The target is DhaM, the phosphotransferase subunit of the PTS-dependent dihydroxyacetone kinase from Lactococcus lactis subsp. lactis.

Target sequence: MTYGIVIVSHSPEIASGLKKLIREVAKNISLTAIGGLENGEIGTSFDRVMNAIEENEADNLLTFFDLGSARMNLDLVSEMTDKELTIFNVPLIEGAYTASALLEAGATFEAIKEQLEKMLIEK

Starting minibinder sequence: SPSAEAVAQARRIAPILIEIFTGVNKDLNATDDPESRRELESSRDVLTSFIIARLEFIAENADDDDQ

The predicted pose of the binder on its target:
Amino acid sequence: MTYGIVIVSHSPEIASGLKKLIREVAKNISLTAIGGLENGEIGTSFDRVMNAIEENEADNLLTFFDLGSARMNLDLVSEMTDKELTIFNVPLIEGAYTASALLEAGATFEAIKEQLEKMLIEK
Amino acid sequence: SPSAEAVAQARRIAPILIEIFTGVNKDLNATDDPESRRELESSRDVLTSFIIARLEFIAENADDDDQ
């Protein structure tokens, strides 16, 4: 089973910056990130989210989002892709960073999930 | 003792963290939902901690030029 990270933000700056950050600490993981609309404005696009999911080489995707409309697009894509998506209700930046670092270190999906559950409690 | 590469990495990460911090502030200016604002403010606190940790690491481990 292969695991990858997908970031979905309303902000182009958050998505771009978080991808850069994670590449510095987790350079070997499968990672895709999308933020904003096709024209660069704040928001989310179904097509851009679908592309981020399909372009990720992994079969099992840990997905992170910042606002509710990004979650709605993830739910729609989950119904249409053959990939296994897990959508985490955790803070985008801390959650994606932690999951990526653990994945790079070779942690199991169960171990990553346990760590992310601590963020839900500590919000 | 940290390697030269670890210090160089911290120097590359610090401006990236500031870029994300700026994005979080833009989202806060655009969002009036209390739950979303609480999450974004928490993320800003985490980013502040990450930034401070990187700057302290750099300051403690930067090469001194003796010339």

All structures and binding effects described here are computed, not measured.

The first design puts alanine in place of binder Pro15, serine in place of Thr31 and glycine in place of Phe50. Predicted affinity is about unchanged, and the starting sequence remains the working design. Of the three, only Phe50 has a steady partner, target Tyr97, which loses both that contact and its hydrogen bond with binder Arg54. New hydrogen bonds to target His10 and Ser16 may compensate.

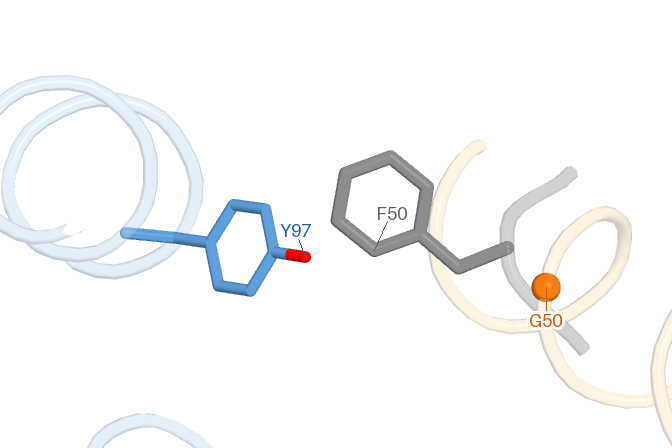
Glycine (new, orange) in place of binder Phe50 (old, gray), with target Tyr97 (blue). The close-ups each come from a single predicted structure, whose polar contacts are dashed; some don't hold up in repeat predictions, and the text doesn't count them.

With tyrosine in place of Arg12 and asparagine in place of Leu17, both in the binder's first helix, predicted affinity falls sharply. In the working design, Arg12 forms a salt bridge with target Glu24, and Leu17 lies against target Leu21. Losing either could matter, but no reliable bound arrangement emerges.

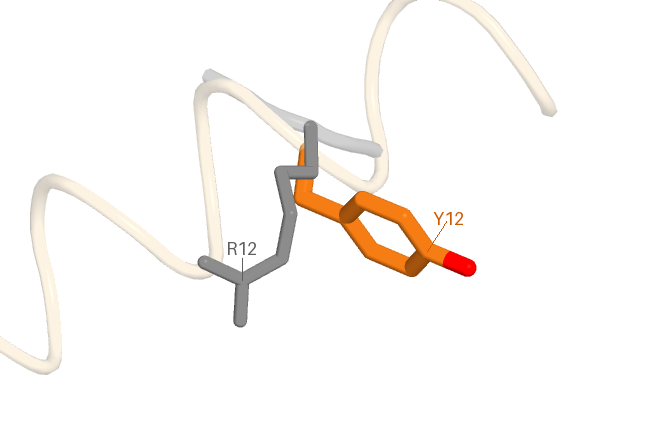
Tyrosine in place of binder Arg12, with the old binder overlaid on the new pose.

A binder with lysine in place of Arg12, glutamine in place of Glu19 and leucine in place of Ile20 underperforms in silico. Salt bridges to target Glu24 and Lys20 disappear, a plausible cost, while the leucine trades target Leu21 for Ile14 and Leu18.

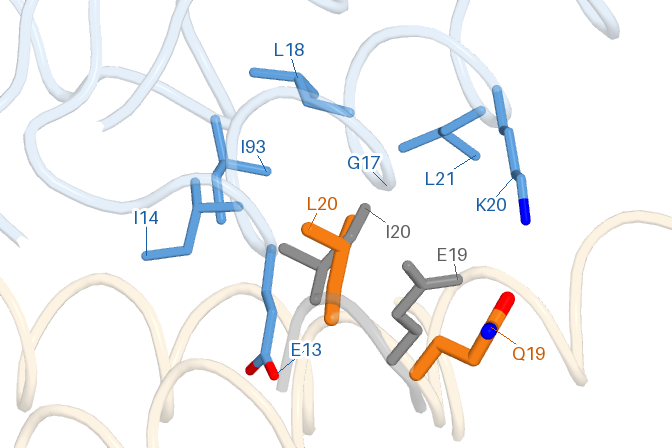
Leucine in place of binder Ile20 and glutamine in place of Glu19, with target Ile14, Gly17, Leu18 and Lys20.

Methionine in place of binder Ile20 and tyrosine in place of Glu39 have a positive predicted effect, and both enter the working design. The flexible methionine still covers target Gly17 and reaches Leu18 instead of Leu21. On the second helix, tyrosine rests against target Asp66 and Leu67, whereas glutamate only grazes Asp66 and Lys123. Better packing and removal of an acid near Asp66 may both contribute.

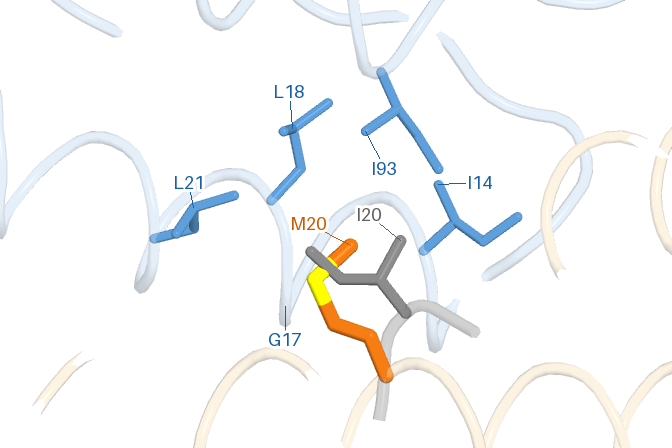
Methionine in place of binder Ile20, with target Gly17, Leu18 and Leu21.

Histidine in place of binder Met20, lysine in place of Asp27 and leucine in place of Phe50 are together predicted to be very harmful. The binder no longer docks convincingly. Phe50 is by now a marginal contact, so likelier causes are losing methionine's fit against target Gly17 and Leu18, or placing lysine where aspartate meets target Ser11 and Ile42.

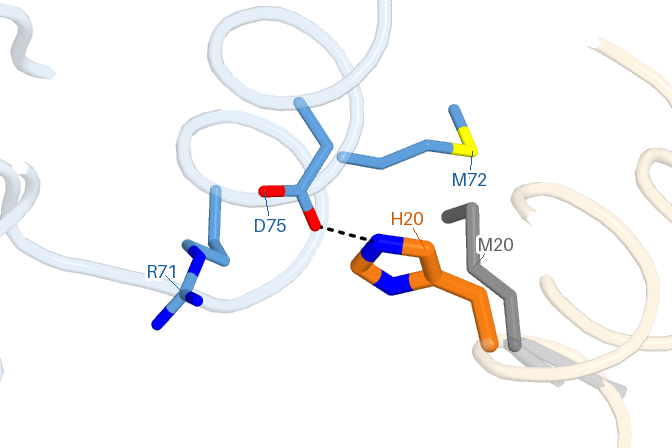
Histidine in place of binder Met20, with the old binder overlaid on the new pose, near target Arg71, Met72 and Asp75.

Isoleucine in place of binder Leu17, threonine in place of Met20 and leucine in place of Val24 are predicted to be harmless but are not kept. Leucine preserves the contact with target Ile14, while threonine retains only target Gly17 and isoleucine just brushes target Leu21. New second-helix contacts with target His10 and Lys123 may offset the thinner packing.

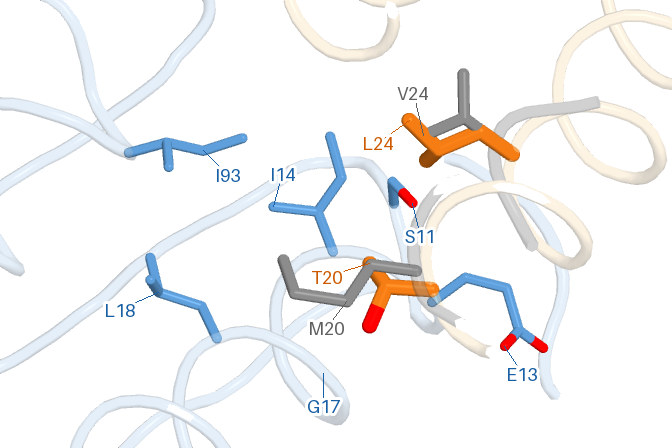
Threonine in place of binder Met20 and leucine in place of Val24, with target Ile14, Gly17 and Leu18.

Histidine in place of binder Glu35 scores about level with the working design, which stands. This second-helix residue moves from target Leu67 to Lys123, and binder Lys26 takes over from Asp27 against target Ile42, apparently an even exchange.

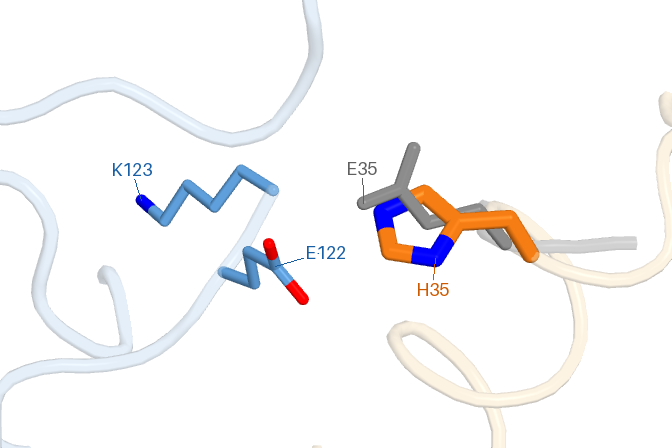
Histidine in place of binder Glu35, with the old binder overlaid on the new pose, near target Glu122 and Lys123.

Leucine in place of binder Ile13, methionine in place of Ser36 and lysine in place of Phe50 have a neutral predicted effect and are set aside. Leucine keeps the contacts with target Leu21 and Glu24, and position 50 remains peripheral. Methionine spreads across target His10, Ile42 and Leu67; the contacts do not explain why no gain follows.

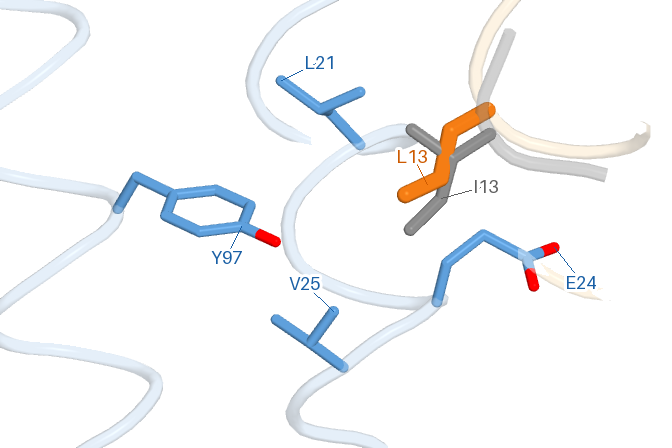
Leucine in place of binder Ile13, with target Leu21 and Glu24.

With valine in place of binder Ser36, predicted affinity rises, and the mutation joins the working design. Serine hardly reaches target Leu67, whereas valine sits against it, and binder Thr31 now meets target Ile42. A nonpolar side chain probably suits the leucine better than a hydroxyl does.

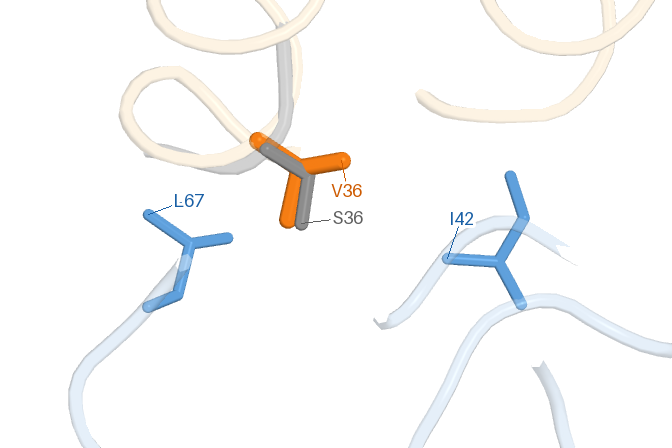
Valine in place of binder Ser36, with target Ile42 and Leu67.

Valine in place of binder Tyr39 scores slightly below the working design. It still touches target Asp66 and Leu67 but not Ile14, suggesting that the ring's reach is useful. The salt bridge from binder Lys26 to target Glu13 is also lost.

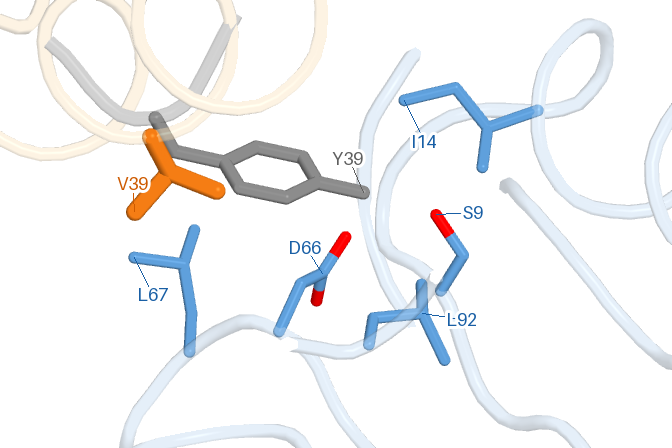
Valine in place of binder Tyr39, with target Ile14, Asp66 and Leu67.

Leucine in place of binder Gln9 and lysine in place of Arg54 leave predicted affinity much the same and are not adopted. Leucine exchanges a hydrogen bond to the backbone of target Glu24 for packing against Glu24 and Val25. Lysine drops the hydrogen bond to target Tyr97, which again appears dispensable.

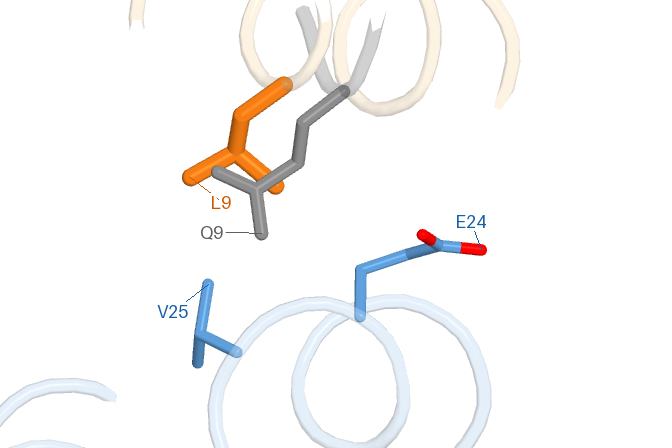
Leucine in place of binder Gln9, with target Glu24 and Val25.

For asparagine in place of both binder Arg12 and Met20, the predicted effect is strongly negative. No dependable complex is modelled. Short, neutral and polar, asparagine can probably replace neither the salt bridge to target Glu24 nor the nonpolar cover over target Gly17 and Leu18.

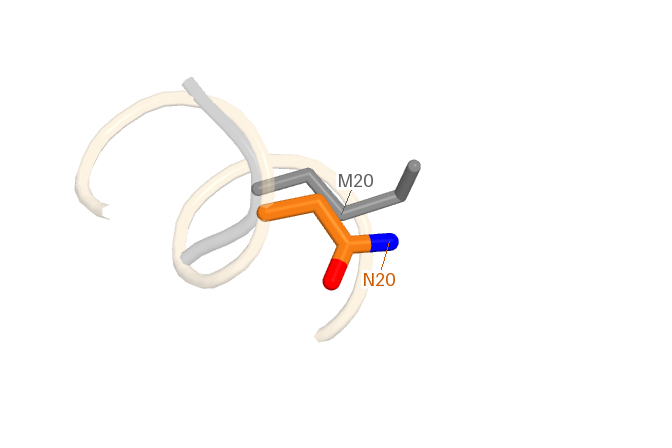
Asparagine in place of binder Met20, with the old binder overlaid on the new pose.

Tyrosine in place of binder Val36 and threonine in place of Val46 are predicted to be harmless, and the working design stays as it is. Threonine, similar in shape to valine, keeps the second helix's contacts with target Ile93 and Glu94. Tyrosine retains target Leu67 and adds Ile42, but binder Asp27 and Thr31 lose their hold on that residue, which may cancel any benefit.

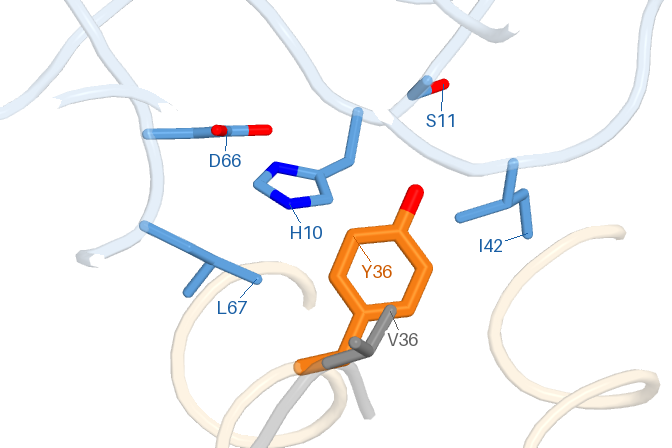
Tyrosine in place of binder Val36, with target Ile42 and Leu67.

A binder with glutamate in place of Ile18, leucine in place of Met20 and serine in place of Val36 scores far below the working design. Position 18 has no steady partner before or after, and serine gives up valine's packing against target Leu67. Leucine adds target Ile14 and Leu21 to methionine's contacts, but the binder shifts, losing its polar links from Lys26 and Asp27 to target Glu13 and Ser11. The branched leucine may fit awkwardly, though its effect is not isolated.

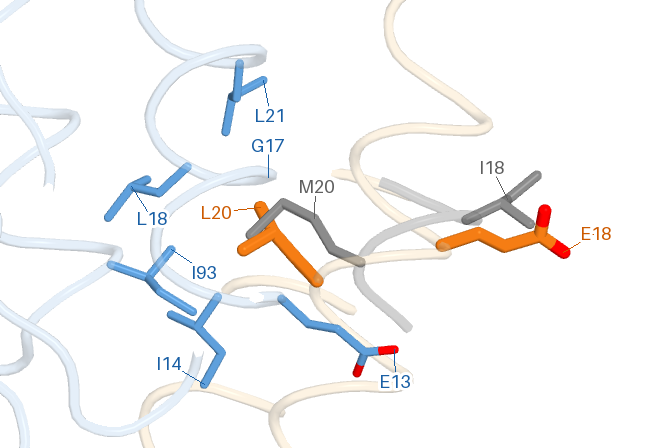
Leucine in place of binder Met20 and glutamate in place of Ile18, with target Ile14, Gly17, Leu18 and Leu21.

With glutamine in place of Glu19, leucine in place of Asp27 and histidine in place of Glu35, the binder outperforms the working design in silico, and all three mutations are kept. In a shifted pose, glutamine trades the salt bridge with target Lys20 for hydrogen bonds to target Ser16 and the Glu13 backbone. Leucine loses aspartate's hydrogen bond to target Ser11 but lies across His10, Ser11 and Ile42. Histidine leaves target Leu67 and finds no steady partner, so the gain more likely arises at binder position 19 or 27.

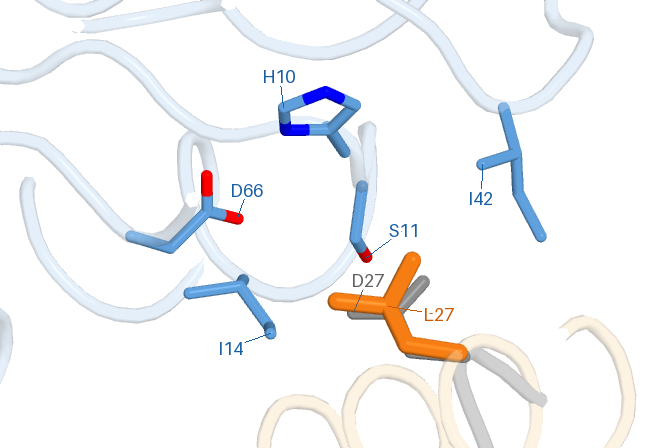
Leucine in place of binder Asp27, with the old binder overlaid on the new pose, near target His10, Ser11 and Ile42.

This design is the best overall. It scores far above the starting sequence, and its interface is predicted with confidence.

Final sequence: SPSAEAVAQARRIAPILIQMFTGVNKLLNATDDPHVRRYLESSRDVLTSFIIARLEFIAENADDDDQ

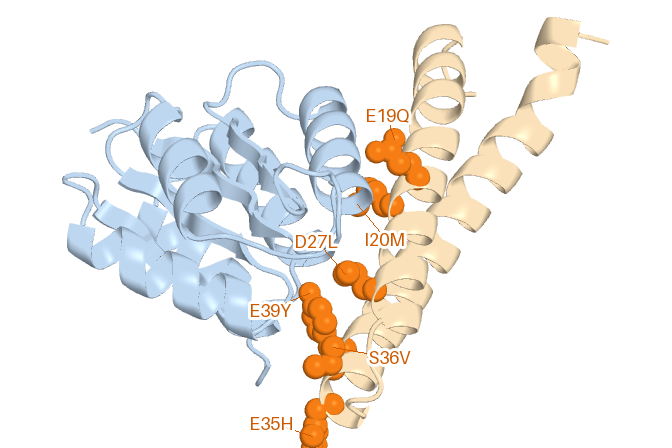
The final complex, with the target in pale blue, the binder in pale orange and the side chains that differ from the start as orange spheres.

The predictions favor a nonpolar face on the binder's first helix, where Ile13, Ile16, Leu17, Met20 and Val24 cover target Ile14, Gly17, Leu18 and Leu21. Polar residues line its edge: binder Arg12 and Lys26 form salt bridges with target Glu24 and Glu13, and binder Gln19 hydrogen-bonds to target Glu13 and Ser16. Binder Leu27 extends the packing to target His10, Ser11 and Ile42. On the second helix, the predictions favor a nonpolar residue such as valine at position 36 against target Leu67, and mildly prefer tyrosine to valine at position 39, beside target Asp66 and Leu67. Binder Val46 and Leu47 add contacts with target Glu94 and Ile93, while positions 50 and 54 appear tolerant.

The predictions argue against replacing binder Arg12, and against histidine, asparagine or leucine at binder position 20. Every design with one of these mutations scores below its working design, although each carries other mutations that may share the blame.